# A nanobody against a halobacterial acyl-CoA thioesterase

The target is an acyl-CoA thioesterase from Halobacteria, possibly a single domain of it: MDHPDLHYESAVEVRYSDLDTFGHVNNAVYATLCEEARVDYFRDVFDLGVHDISFVVARMELDYRKAIPDVGDVTIAVGITGFGRTSFTMGYELRYGDDVVATAETVQVAVDEAGEPIEVPTEWRDQVAAARTRADDA

Starting nanobody, numbered sequentially rather than by an antibody scheme: QVQLQESGGGLVQAGGSLRLSCVASGRSISNFLMVWFRQAPGKERKFVAAIFEKLTFYAESVKGRFTISRDNAKNTVHLQMNSLKPEDTAVYYCHSDNHRSMENYWGKGTQVTVSS

Computed backbone of the complex, before any changes:
């Protein structure tokens, strides 16, 4: 992995219905691909399902580098690039074949069931560190 | 480094209003989660409201009465407190939270006292 903070990879399939009238993947779909990669990350790194995770995405930034010109797999390198007290930042690098087609960043605020910000679970720092070590050794 | 200074506290009658301000210096807070907490005598510090960009969060006990806002040009966060109750009596603290690091900062607090 060329980006040590982006230590986890997910593959998400783009289908014909994701293409716009110009034959390229719709720009809005890139955000959906990042979401799928984040779900995979939480499952594999934290052993958490979609119903076990309480956070709100507070900001997303996308840099579109290259159009995705067809159906097929997008490989997404993803990881937590920073922890705040009640928030955490994730980075994403999207590839189609050998091309980096986009980069992204999301900020998530951890919340309880009432939607109030709470501290990010303290064990997550160690779990991320362990996942990075496994990726480096692989 | 970020330094936070609260103002606008004071004594007010129940049903009244106050507007708290938190001015940050050192660097821009536009990319920080900005939070108001309060601490009543003998109680733990409790969440009141937060803002990141335009996304806002409120404790249930203050929804509809309090409004958090930010003015990035002035590096300032406000808490408009309407329909105040004696239960709102507390020291109100401004807090900033960097989303990329454990870097966070607390203000010194401003006293709000609501008399019946």

All structures and effects on binding are computed estimates that no experiment has tested.

1. Here N31Y is examined. Predicted binding is essentially unaffected by it. In CDR1 of the binder, Asn31 forms a hydrogen bond to target Arg59, whereas the tyrosine only grazes that residue. The bond therefore seems dispensable. The starting design remains the template, the best design so far and the one on which each new variant is built.

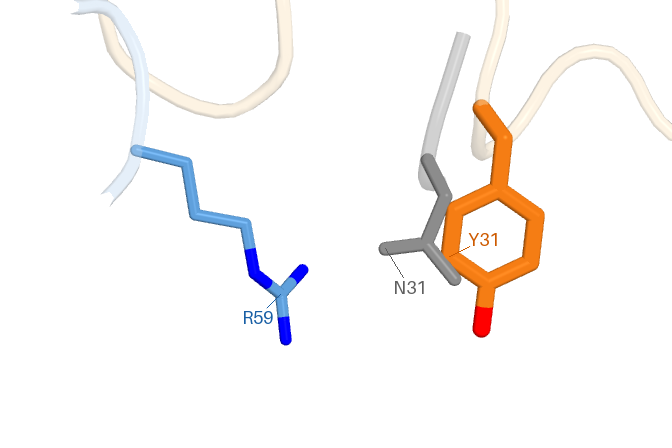
N31Y beside target Arg59, with the old side chain gray, the new one orange and target residues blue. Throughout, dashed lines are the polar contacts of just the one model drawn; some don't hold up in repeat predictions, and the text doesn't count them.

2. Carrying F57S, the binder is expected to attach less firmly. Phe57 in CDR2 covers a nonpolar patch formed by target Val56, Val109, Val111 and Pro117. Serine gives this up for a hydrogen bond to the backbone of target Gly115. Binder Ala50 settles against the proline, but binder His99 loses its hydrogen bonds to target Thr89. A small polar group is apparently a poor substitute for a ring that shields so much hydrophobic surface.

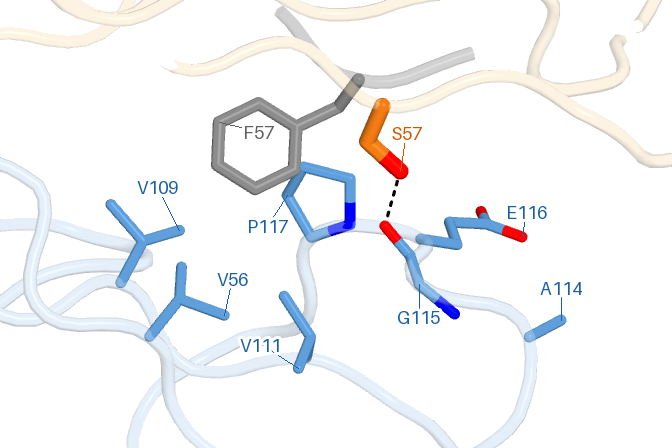
F57S with target Val56, Val109, Val111, Gly115 and Pro117.

3. Assuming the binder acquires A50V+D97S+H99P, the modeled complex is less stable. Val50 in CDR2 rests on target Pro117, while the binder's Phe57 loses contact with that proline and with target Val109. In CDR3, Asp97 hydrogen-bonds to the backbone of target Arg85 and Thr86, but Ser97 finds no lasting partner. Pro99 trades the histidine's contacts with target Thr89 and Val107 for backbone hydrogen bonds to target Gly84 and Ser87. Any of these changes could contribute.

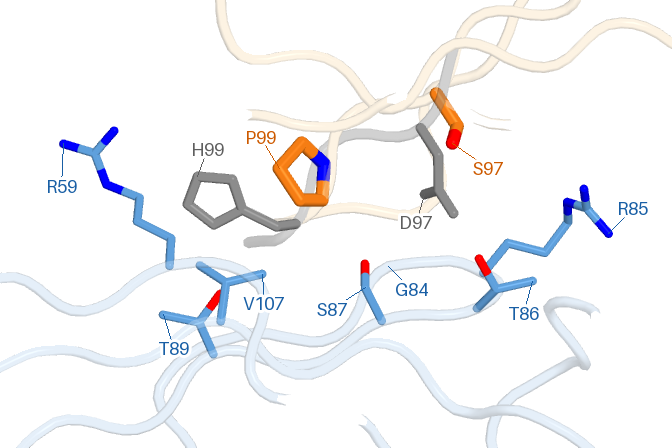
H99P and D97S with target Gly84, Arg85, Thr86, Ser87, Thr89 and Val107.

4. The likely effect of L33F+F57V+D97Y is that binding gets much weaker. The variant cannot be placed reliably on the target, so only the template's contacts offer guidance. Valine shrinks the ring at binder position 57, tyrosine removes the carboxylate beside target Arg85, and phenylalanine adds bulk in CDR1, where Leu33 lightly meets target Thr86 and Val109.

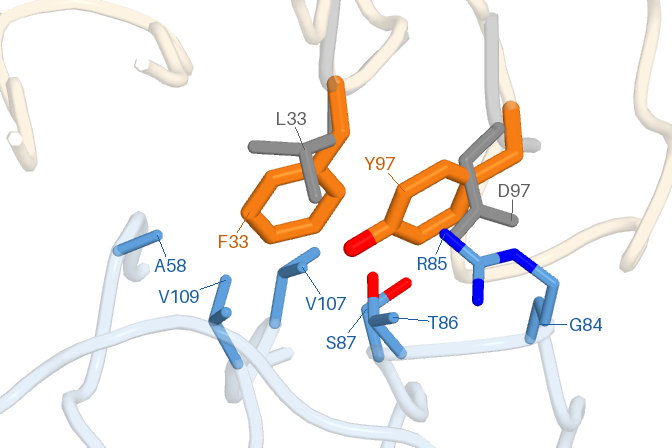
D97Y and L33F, laid onto the template's pose, near target Arg85, Thr86 and Val109.

5. F57M+H95R+N98F is evaluated for its effect on binding, and the prediction is unfavorable. The binding geometry is again uncertain. Methionine keeps position 57 nonpolar but lacks a flat face. In CDR3, arginine replaces a histidine that lies against target Arg85, possibly bringing like charges together, and phenylalanine replaces an asparagine at the fringe of target Gly84 and Ser87. The three effects cannot be separated.

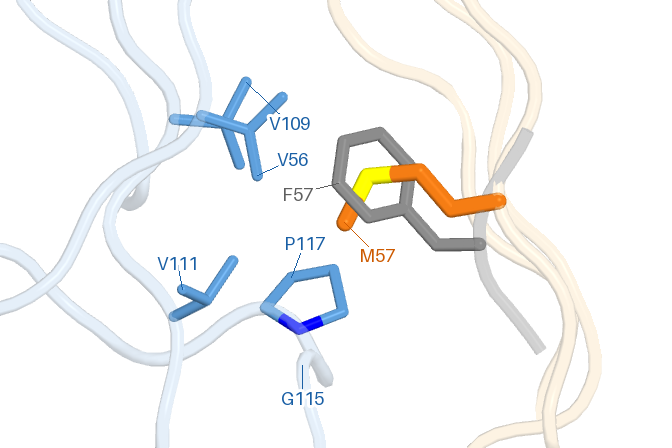
F57M with target Val56, Val109, Val111 and Pro117.

6. The F57Q+D97T+H99D variant's computed affinity is far lower than the template's, and no trustworthy arrangement of the complex emerges. Glutamine puts a polar amide where Phe57 covers the target's valines, threonine removes the charge of Asp97, and aspartate replaces a ring that rests on target Val107. Polar groups are costly to bury against nonpolar surfaces, which may be part of the explanation.

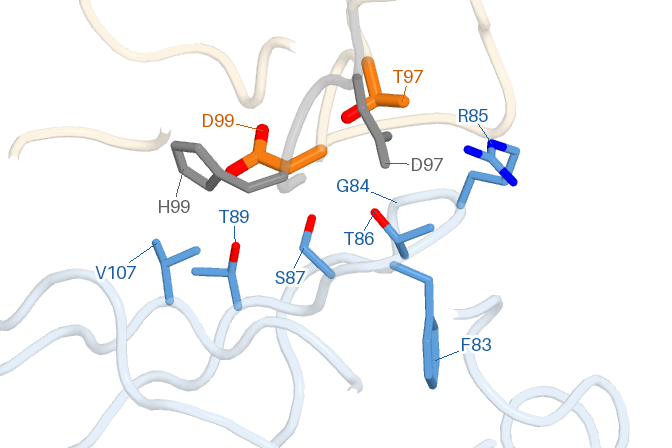
H99D and D97T, laid onto the template's pose, near target Arg85, Thr86, Thr89 and Val107.

7. Here H99F is examined. Predicted binding is enhanced by it. Binder His99 hydrogen-bonds to target Thr89 and leans on target Val107. Phenylalanine lies against both and makes a backbone hydrogen bond to target Ser87, although binder Met102 slips away from target Arg125. Because this is a single swap, the gain belongs to it, and it suggests that this part of the target's sheet values nonpolar coverage above the histidine's hydrogen bonds. The variant becomes the template.

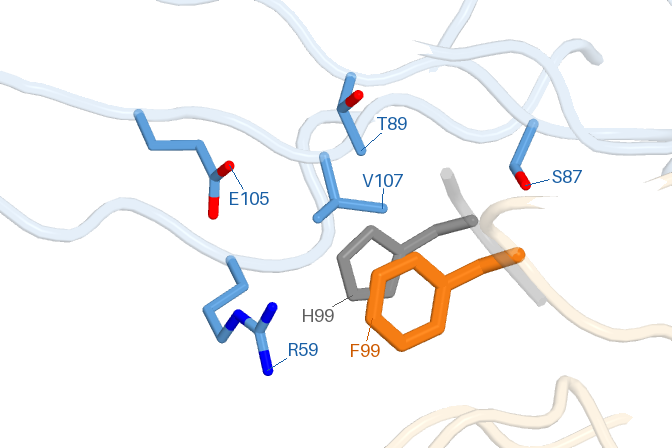
H99F with target Ser87, Thr89 and Val107.

8. Carrying S101R, the binder is predicted to attach about as firmly as before. This CDR3 position pairs with target Phe83 through a backbone hydrogen bond, which arginine makes just as serine does. Binder Arg100 and Met102 add similar bonds to that residue, and the methionine regains target Arg125, without net benefit. The side chain at 101 seems to matter little, and serine stays.

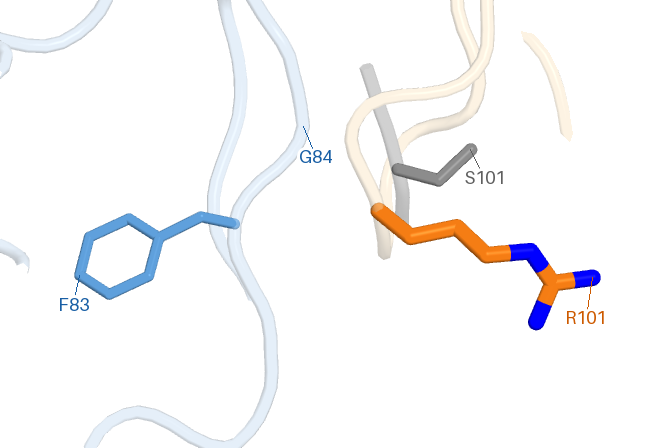
S101R with target Phe83 and Gly84.

9. Assuming the binder acquires L55V+M102D+N104E, the complex is expected to be less stable. Val55 in CDR2 keeps the leucine's contact with target Ala58 but no longer reaches target Val56. In CDR3, Asp102 stops packing on target Arg85 and forms a salt bridge to target Arg125. Glu104 pairs with target Arg85, while binder Asp97 exchanges its own salt bridge to that arginine for hydrogen bonds to the target backbone. The binder also loses the contact of Leu33 with target Pro117 and the bond from Phe99 to target Ser87. The new ion pairs may not offset these losses, but no one swap can be blamed.

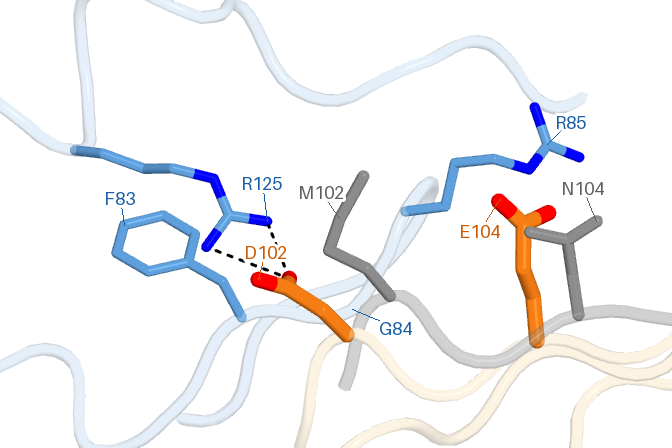
M102D and N104E with target Arg85 and Arg125.

10. The likely effect of E53D+L55V+N104E is that binding gets neither stronger nor weaker. In CDR2, the shorter Asp53 loses the glutamate's salt bridge to target Arg59, and Val55 again keeps only target Ala58. Glu104 gains a salt bridge to target Arg85, while binder Phe99 and Met102 come to rest on target Arg59 and Arg125, respectively. Gains and losses plausibly cancel, and the template is unchanged.

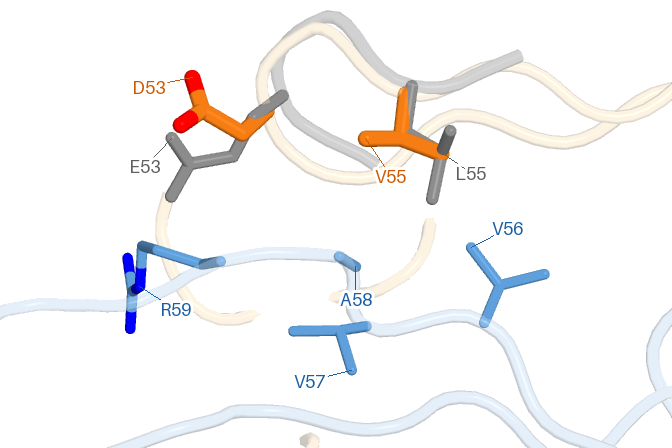
L55V and E53D with target Val56, Ala58 and Arg59.

11. F52K+E53L+S101N is evaluated, and the predicted effect on binding is strongly unfavorable. The modeled placement is too doubtful to yield contacts. In the template, Phe52 of CDR2 sits on target Ala58, Arg59 and Val107, and Glu53 pairs with that arginine. Introducing a lysine while removing the neighboring acid could turn attraction into repulsion. Asn101 is a weaker suspect, since that position tolerates arginine.

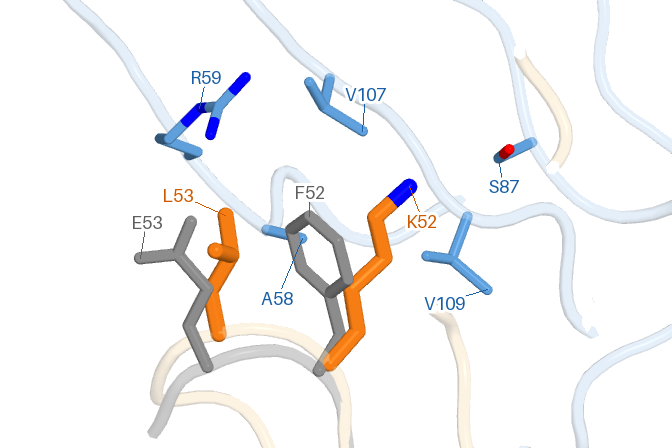
F52K and E53L, laid onto the template's pose, near target Ala58, Arg59 and Val107.

12. Compared with the template, the F57R+S101K+N104H variant has a much lower predicted affinity and no dependable binding geometry. Arginine brings a charge to the hydrophobic patch under binder Phe57, lysine adds another to CDR3, and histidine replaces an asparagine that just brushes target Arg85. Loss of Phe57 is a plausible cause, given the result with serine, though it is not isolated here.

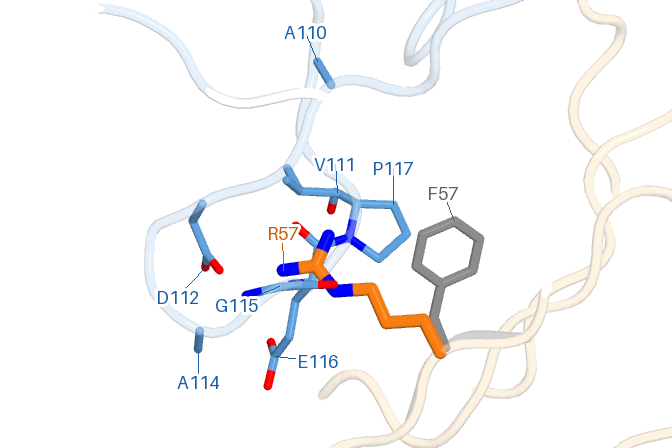
F57R, laid onto the template's pose, near target Val111, Gly115, Glu116 and Pro117.

13. Here F52W is examined. Modeled binding is diminished by it. Of the phenylalanine's three target partners, Ala58, Arg59 and Val107, tryptophan retains only the alanine. Binder Arg100 also leaves target Thr89, while binder Met102 regains target Arg125. The larger indole may be too bulky to seat well here, so extra aromatic surface brings no extra packing.

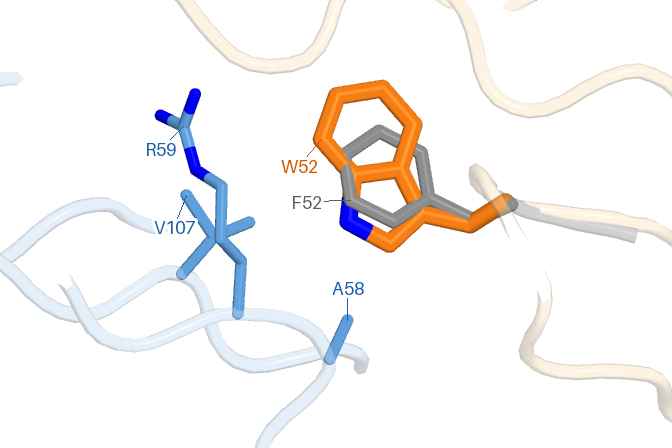
F52W with target Ala58, Arg59 and Val107.

14. Carrying F52L+L55V+N98D, the binder is expected to attach more firmly. Leu52 and Val55 each pack only on target Ala58, and Asp98, like the asparagine before it, merely skirts target Gly84, Arg85 and Ser87. Binder Glu53 now lies against target Arg59, and binder Met102 against target Arg125. The contacts do not readily explain the gain. Smaller CDR2 side chains may fit more easily, or the added acid may be drawn toward the target's arginine. All three swaps enter the template.

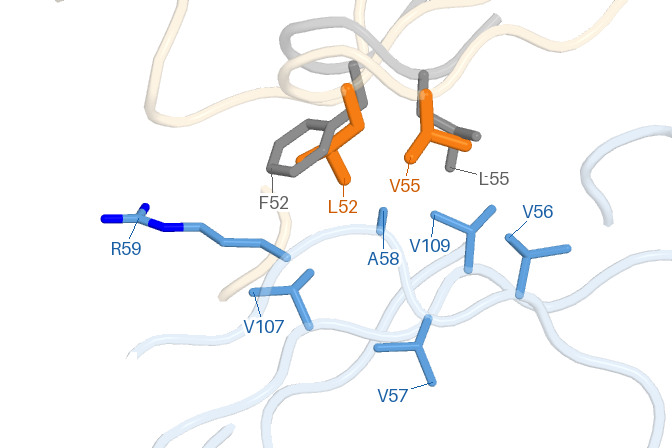
F52L and L55V with target Val56, Ala58, Arg59 and Val107.

15. Assuming the binder acquires S30Y+E53D+M102D, the predicted complex is more stable. In CDR1, where Ser30 hardly reaches target Arg59, tyrosine packs on it and hydrogen-bonds to both it and target Glu61. Asp53 keeps the salt bridge to that arginine but not the glutamate's packing, and binder Leu52 now touches it. Asp102 trades the methionine's packing on target Arg85 and Arg125 for a salt bridge to the latter, while binder His95 loses a hydrogen bond to target Arg85. Both acidic swaps appeared earlier in variants that brought no gain, which points toward Tyr30 without proving its role. All three are kept.

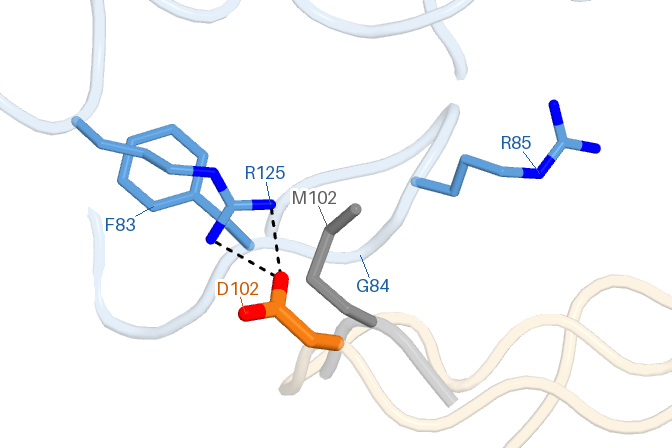
M102D with target Arg85 and Arg125.

This last variant is the best overall, with a confidently modeled interface and predicted binding far stronger than at the start. It carries S30Y+F52L+E53D+L55V+N98D+H99F+M102D: QVQLQESGGGLVQAGGSLRLSCVASGRSIYNFLMVWFRQAPGKERKFVAAILDKVTFYAESVKGRFTISRDNAKNTVHLQMNSLKPEDTAVYYCHSDDFRSDENYWGKGTQVTVSS

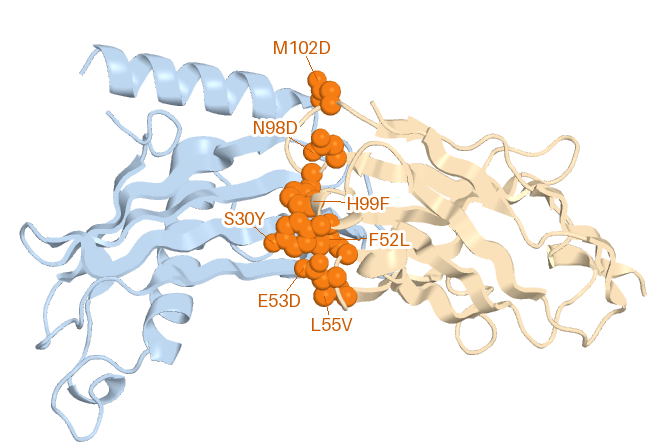
The final complex, with the target pale blue, the binder pale orange and the side chains that differ from the start as orange spheres.

The predictions favor a binder that covers the target's nonpolar sheet and meets the surrounding charges with complementary ones. The clearest preferences are for phenylalanine at binder position 57, over target Val56, Val109, Val111 and Pro117, and at position 99, over target Thr89 and Val107. Binder Leu33 and framework Phe47 add packing around the same proline, and moderately sized nonpolar residues at 52 and 55 suit target Ala58.

On evidence from combined swaps, target Arg59 is well served by a tyrosine at binder position 30 and an acid at 53, target Arg85 by aspartate at 97, and target Arg125 by aspartate at 102. Binder Arg100 pairs with target Glu105, while position 101 contributes through its backbone.

The models argue against tryptophan at 52, against giving up Phe57 and, less conclusively, against removing Asp97 or placing positive charge beside the target's arginines. New hydrogen bonds and salt bridges alone do not ensure stronger predicted binding, especially when they cost nonpolar packing.